# Designing a minibinder for a Roseburia zinc metalloprotease

The target is a zinc metalloprotease from Roseburia.

Target sequence: MDGRCEDFSYQVIYKKVRHMTIRVTAAAQVIVTAPYGYPKETVRGFVEAKSDWIRKHLAQMQEKQTIVLSELSFGEDEERQLRALVDACFPAFADYRIPEPELRFRKMKSRWGSCNKARASITLNQALCAVPAECRTYVVVHELAHLVEANHSAAFYRVVETVLPKYKEYEKRLKGYALQNEK

Starting binder sequence: MKEIFDYEYRLMLSPDGKTLFGAVYIWYYDEDGNAKRRARSFSFPVDDDRDEEEFDKRVEEFLRE

This is the structural model for those sequences.
Amino acid sequence: MDGRCEDFSYQVIYKKVRHMTIRVTAAAQVIVTAPYGYPKETVRGFVEAKSDWIRKHLAQMQEKQTIVLSELSFGEDEERQLRALVDACFPAFADYRIPEPELRFRKMKSRWGSCNKARASITLNQALCAVPAECRTYVVVHELAHLVEANHSAAFYRVVETVLPKYKEYEKRLKGYALQNEK
Amino acid sequence: MKEIFDYEYRLMLSPDGKTLFGAVYIWYYDEDGNAKRRARSFSFPVDDDRDEEEFDKRVEEFLRE
Repeated sequence: MDGRCEDFSYQVIYKKVRHMTIRVTAAAQVIVTAPYGYPKETVRGFVEAKSDWIRKHLAQMQEKQTIVLSELSFGEDEERQLRALVDACFPAFADYRIPEPELRFRKMKSRWGSCNKARASITLNQALCAVPAECRTYVVVHELAHLVEANHSAAFYRVVETVLPKYKEYEKRLKGYALQNEK
Repeated sequence: MKEIFDYEYRLMLSPDGKTLFGAVYIWYYDEDGNAKRRARSFSFPVDDDRDEEEFDKRVEEFLRE
């Protein structure tokens, strides 16, 4: 069940609860939980009464950090940094006996990295130099894990978690970045 | 704590309509780079003119800790 206020939409969920609750989530969603039997007008009334509060916090959630690929500076120092990171992460995969990958560095709009397991090659996005180190490490570990498991199966994520137990937090942080070719 | 990377905000209305229960959840990286979550809840009487300001004050106090 969905609703709409003047400049935002919201989802209404009826549940076995005692209180009406408005949530503004990190994904920029407005979710209203209401007790079974509450009239739609009562729910809408509460949302409208708190609409300024909702708008403020929704706007905060809708901000993203944009990396403009055409403005990205990538030279020998940046390449050396990424190569060193791969070298630092590679020993953690020793038990899986993966081949040492060939590395390529590209500007990519749609992904942070890729792996060709058959050729033992990994492509890393040049934009990784503009994200936090933990996010960069996650992408490197992710692509190295593809040399063990090609698909994003449960086995794949078990490999990633073995090497980087907190990977979910870094993955979530990385989603706060948007890539675009030009401003 | 290095950087807060996610927030969630909640407002809950008591059944009698007289009390608001607010909450804020934050996700952040600690000094070692580990992701952590903290939360704070608080309550105040319904006052349509002051509810947003009171909520903001409580969140700001929490974030300064």

All structures and outcomes described here are predictions from a structural model, and none has been measured.

## The first strand and the helix

Q: True or false: compared with the starting design, changing binder Glu8 to His alters predicted binding very little.

A: False; predicted binding deteriorates sharply. Glu8, on the binder's first strand, forms a salt bridge with target Arg23 and rests against target Thr25. Histidine keeps only the Thr25 contact. Other contacts shift too, but losing the charge pair is the likely cause, and Glu8 stays.

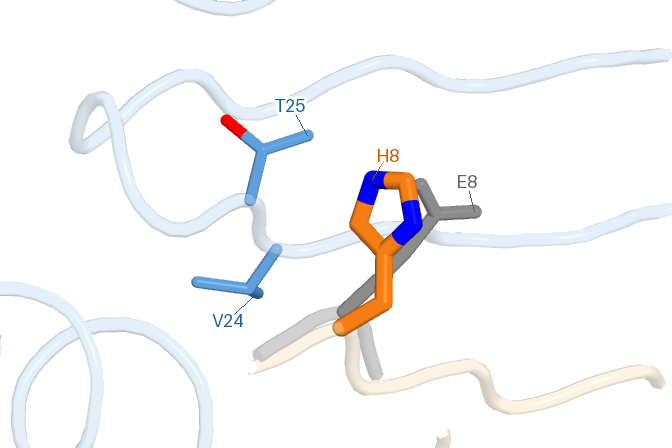
Binder Glu8 to His near target Val24 and Thr25, with the old binder overlaid on the new pose, the old side chain gray, the new one orange and target residues blue. Throughout, dashed lines are the polar contacts of just the one model drawn; only those that persist from model to model count as bonds in the text.

Q: What is your verdict on binder Phe55 to Val: a help, a hindrance, or neither?

A: A major hindrance to predicted binding. From the binder's helix, Phe55 lies against target Trp53 and His57, whereas valine makes no lasting contact. Though also hydrophobic, valine is probably too short to reach those rings. Phe55 stays.

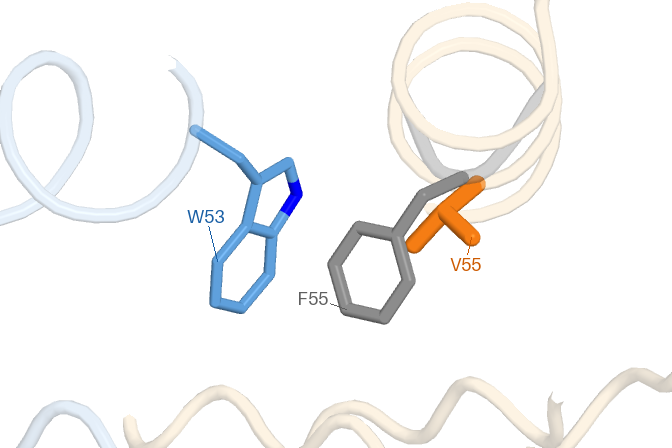
Binder Phe55 to Val near target Trp53, with the old binder overlaid on the new pose.

## The strands and the N-terminal loop

Q: Consider binder Tyr29 to Glu. Does it raise, lower, or preserve binding?

A: It roughly preserves predicted binding. Tyr29, on the second strand, has no stable partner in this design. Glutamate touches target Lys109 and Ser110 and forms a salt bridge with the lysine. The cost of stripping water from the charges may cancel that gain, and Tyr29 remains.

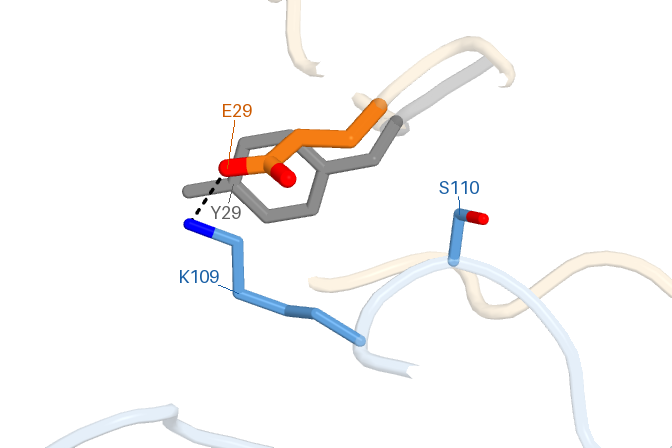
Binder Tyr29 to Glu near target Lys109 and Ser110, with the old binder overlaid on the new pose.

Q: True or false: compared with the best design so far, binder Tyr7 to Arg changes binding very little.

A: True, as modelled. Arginine gives up the tyrosine's contact with target Met61 but keeps the first strand's backbone hydrogen bond to target Ala26. The ring appears dispensable in this variant, though the replacement is not adopted.

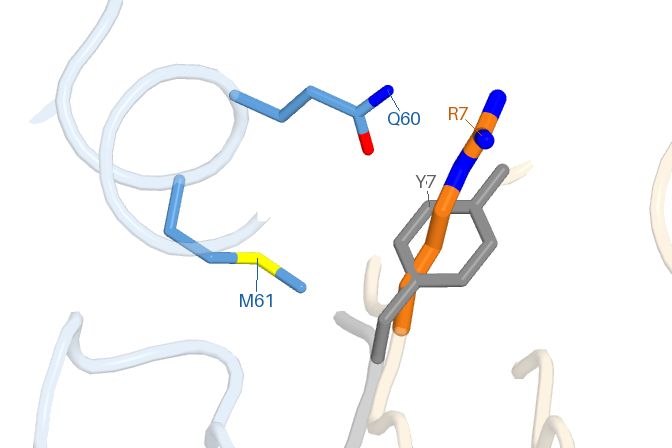
Binder Tyr7 to Arg near target Gln60 and Met61.

Q: Is binder Lys2 to Arg a help, a hindrance, or neither?

A: A help to predicted binding, and this variant becomes the best design so far. Lys2, in the N-terminal loop, makes no persistent contact, while arginine just grazes target Ser110, Arg111 and Trp112. Its broad guanidinium group offers more ways to interact, but such faint contacts do not fully explain the gain.

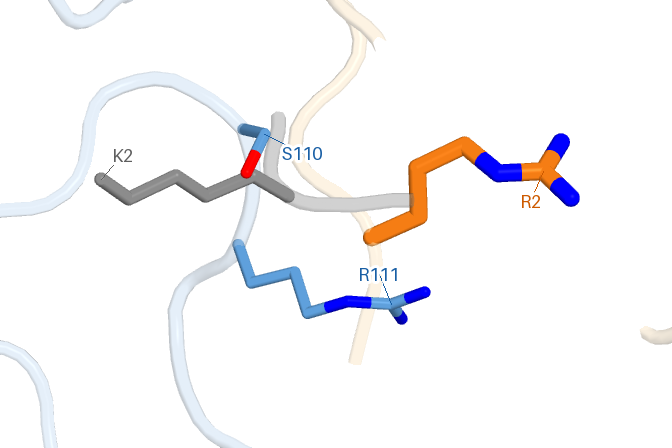
Binder Lys2 to Arg near target Ser110 and Arg111, with the old binder overlaid on the new pose.

Q: With Arg2 in place, consider binder Met12 to Glu. Does it raise, lower, or preserve binding?

A: Modelled binding is about the same. Both side chains lie against target His19 and Thr21 from the first strand, and glutamate adds a hydrogen bond to His19. These polar neighbours seem to accept a charge without rewarding it, so Met12 stays.

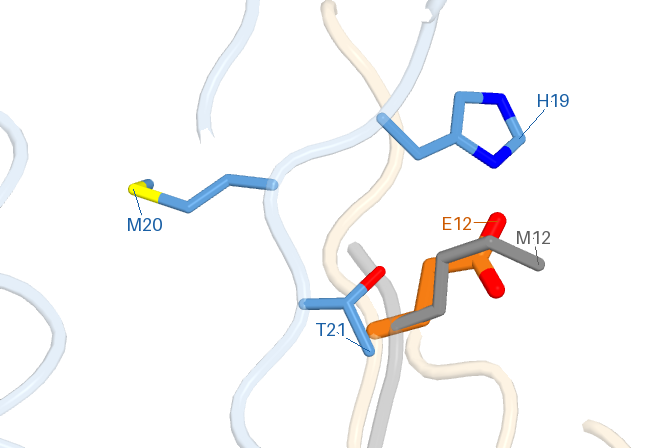
Binder Met12 to Glu beside target His19, Met20 and Thr21.

Q: True or false: binder Tyr7 to Asn makes little difference to the best design so far.

A: False; predicted binding falls steeply. In this design Tyr7 touches target Met61 and Lys175. Asparagine loses both while keeping the backbone bond to target Ala26, and binder Tyr9 loses its hydrogen bond to target Gln60. Since arginine is tolerated here in the starting design, length may matter more than aromaticity. Tyr7 is retained.

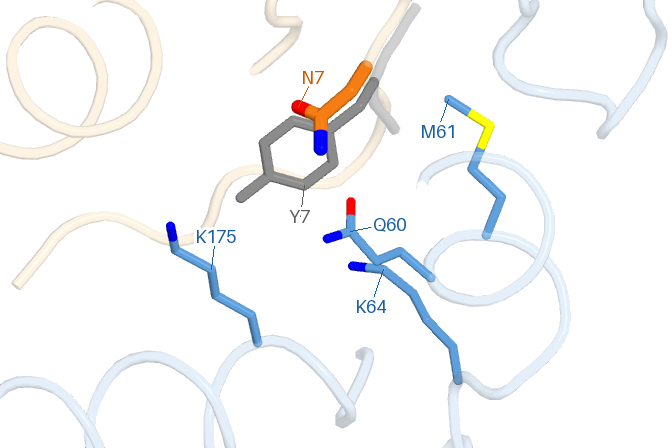
Binder Tyr7 to Asn with target Gln60, Met61, Lys64 and Lys175.

Q: How would you judge binder Glu8 to Lys: a help, a hindrance, or neither?

A: A hindrance, by prediction. Lysine forfeits the salt bridge to target Arg23 and only brushes target Val24, Thr25 and Met61. Both replacements at this position remove the acid and fare worse, suggesting that Arg23 needs a negative partner. The contacts do not clearly explain why histidine costs more. Glu8 stays.

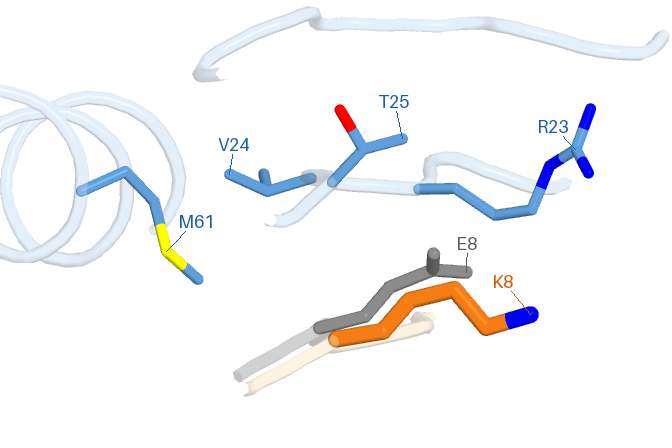
Binder Glu8 to Lys with target Arg23, Val24, Thr25 and Met61.

Q: Consider binder Glu3 to Asn. Does binding rise, fall, or hold?

A: Predicted binding rises greatly, and Asn3 joins Arg2 in the best design so far. Both old and new loop residues hydrogen-bond to the backbone of target Ser110 and Leu179. Asparagine trades packing against target Arg111 and Trp112 for packing against Ser110, and adds a hydrogen bond to the backbone of target Lys109. The backbone of binder Gly33 also gains a bond to that lysine.

An amide can both donate and accept hydrogen bonds, which probably suits this stretch of target backbone better than a carboxylate does.

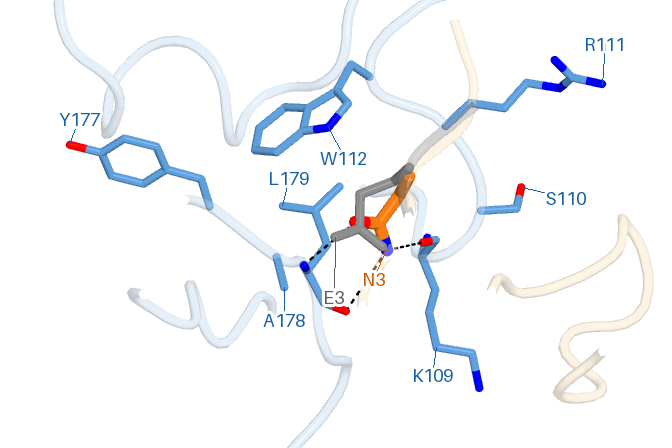
Binder Glu3 to Asn among target Lys109 through Trp112 and Tyr177 through Leu179.

## The connecting loops, the helix and their neighbours

Q: True or false: compared with the best design so far, binder Glu31 to Lys changes binding very little.

A: True, according to the prediction. Glu31 forms a salt bridge with target Arg111, while lysine finds no steady partner. A bridge from a loop may be too mobile or too exposed to water to contribute much. Glu31 remains.

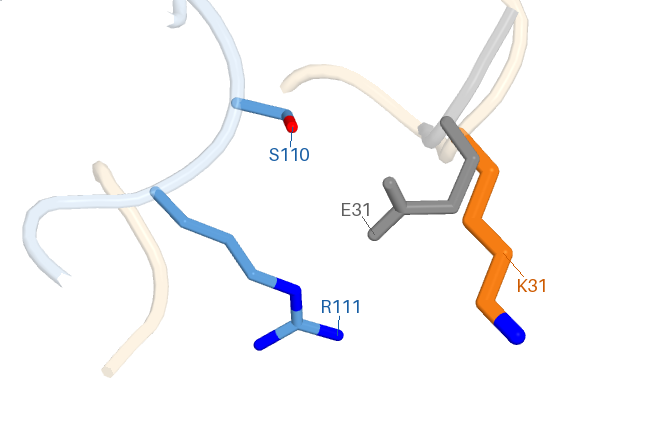
Binder Glu31 to Lys near target Ser110 and Arg111.

Q: Could you give a verdict on binder Asp51 to Arg: a help, a hindrance, or neither?

A: A hindrance to computed binding. Asp51, on the helix, forms a salt bridge with target Lys50, and arginine puts a positive charge beside that lysine instead. The bridges from binder Asp48 to target Lys50 and from binder Glu52 to target Lys56 also disappear. Repulsion probably unsettles this group of charge pairs, and Asp51 stays.

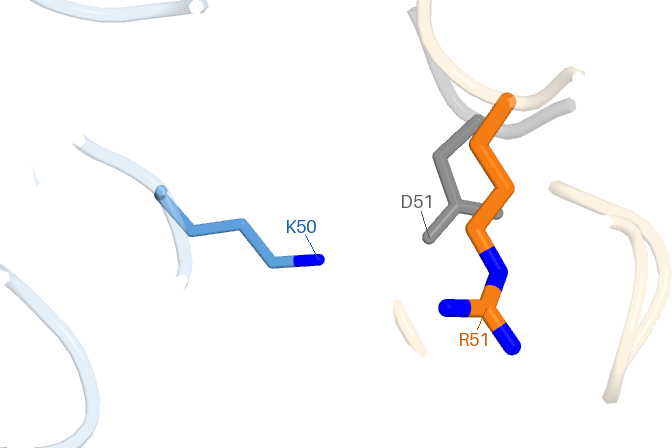
Binder Asp51 to Arg beside target Lys50.

Q: Consider binder Pro15 to Ala. Does it raise, lower, or preserve binding?

A: It is expected to preserve it. The loop proline rests against target His19, whereas alanine reaches that residue through a backbone hydrogen bond. Binder Phe21 also loses touch with the histidine. The new bond may offset the lost packing, and Pro15 is kept.

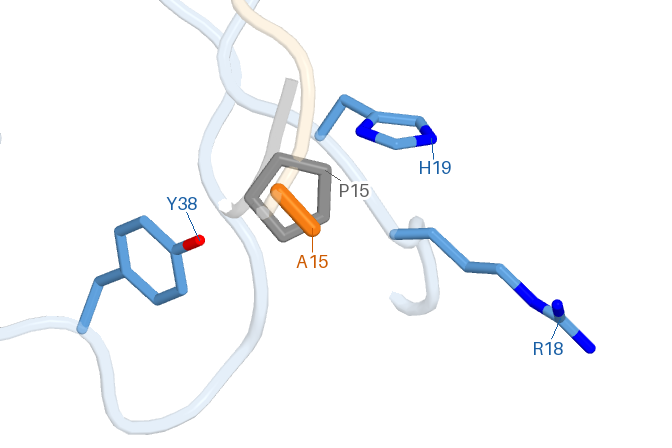
Binder Pro15 to Ala with target Arg18, His19 and Tyr38.

Q: True or false: binder Phe55 to Asp leaves binding close to that of the best design so far.

A: False; modelled binding is far worse. Aspartate loses the contacts with target Trp53 and His57. Distant contacts go too, including binder Asn3 with target Leu179 and binder Asp6 with target Ala26. Together with the valine result, this suggests that a large hydrophobic side chain here helps seat the whole binder. Phe55 stays.

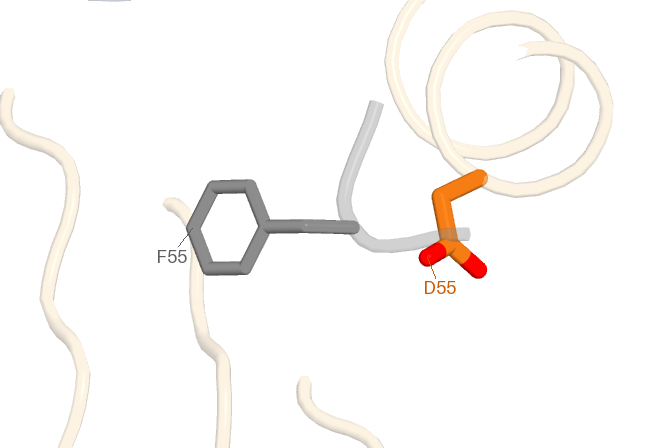
Binder Phe55 to Asp, with the old binder overlaid on the new pose and no target residue near enough to draw.

Q: Would you call binder Met12 to Thr a help, a hindrance, or neither?

A: Neither, really, in the prediction. Threonine stays against target His19 and swaps packing for a hydrogen bond at target Thr21, while binder Phe21 loses its contact with the histidine. As with glutamate, this strand position seems to tolerate a polar side chain. Met12 remains.

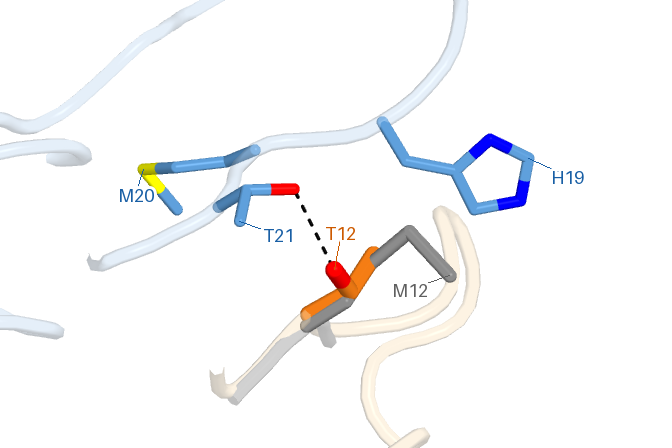
Binder Met12 to Thr beside target His19, Met20 and Thr21.

## The C-terminal end of the helix

Q: Consider binder Arg64 to Glu. Does it raise, lower, or preserve binding?

A: Predicted binding holds about level. Arg64 touches target Tyr157 and forms a salt bridge with target Glu171, but sits near positive target Lys168. Glutamate still touches Tyr157 and now faces a like charge in Glu171, while binder Glu60 gains a bridge to Lys168. On this mixed surface the gains and losses plausibly balance, and Arg64 stays.

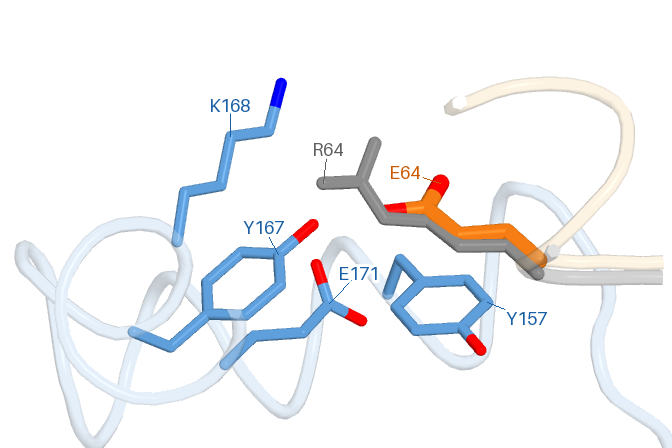
Binder Arg64 to Glu with target Tyr157, Tyr167, Lys168 and Glu171.

Q: True or false: compared with the best design so far, binder Arg64 to Gln changes binding very little.

A: True, as computed. Neutral glutamine sheds both the attraction to target Glu171 and the repulsion from target Lys168. It still lies against target Tyr157, losing a hydrogen bond there but gaining one to target Tyr167. Charge appears to matter little here, and the replacement is not carried forward.

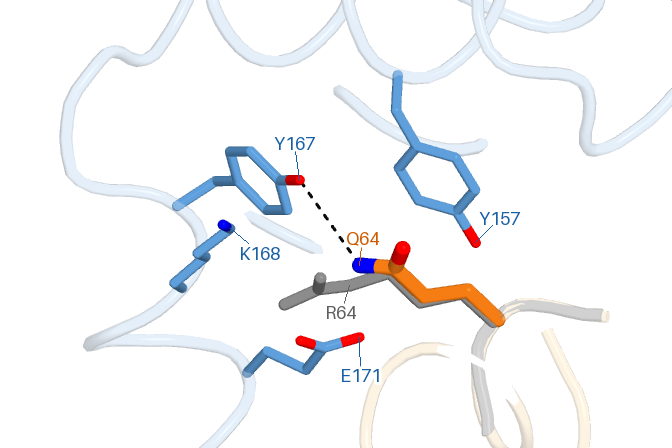
Binder Arg64 to Gln with target Tyr157, Tyr167, Lys168 and Glu171.

## The whole interface

The best design overall carries two replacements, Lys2 to Arg and Glu3 to Asn. It is predicted to bind far better than the starting design, and its interface is modelled with confidence.

Final binder sequence: MRNIFDYEYRLMLSPDGKTLFGAVYIWYYDEDGNAKRRARSFSFPVDDDRDEEEFDKRVEEFLRE

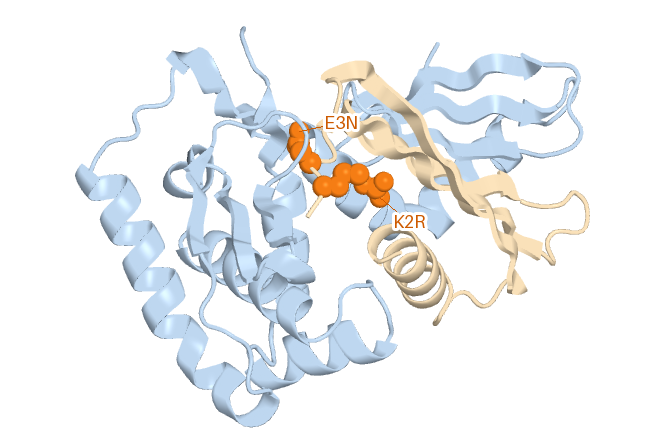
The final complex, with the target pale blue, the binder pale orange and the changed side chains, Arg2 and Asn3, as orange spheres.

The modelled interface rests on strand pairing: binder Tyr7, Tyr9, Leu11 and Leu13 form backbone hydrogen bonds with target Ala26, Val24, Ile22 and Met20, respectively. Along this strand, the predictions favor an acid at binder position 8, facing target Arg23, and a long side chain at position 7. On the helix, they favor a large hydrophobic ring at position 55, against target Trp53 and His57, and an acid at position 51, beside target Lys50. In the N-terminal loop, they favor arginine at position 2 and especially asparagine at position 3, where a short amide can bond to the target's backbone.

Binder positions 12, 15, 29, 31 and 64 tolerate the replacements tried, so an extra hydrogen bond or salt bridge need not improve predicted binding. The predictions argue against shrinking binder Phe55, putting a short polar residue at position 7, removing the acid at position 8, or making position 51 positive.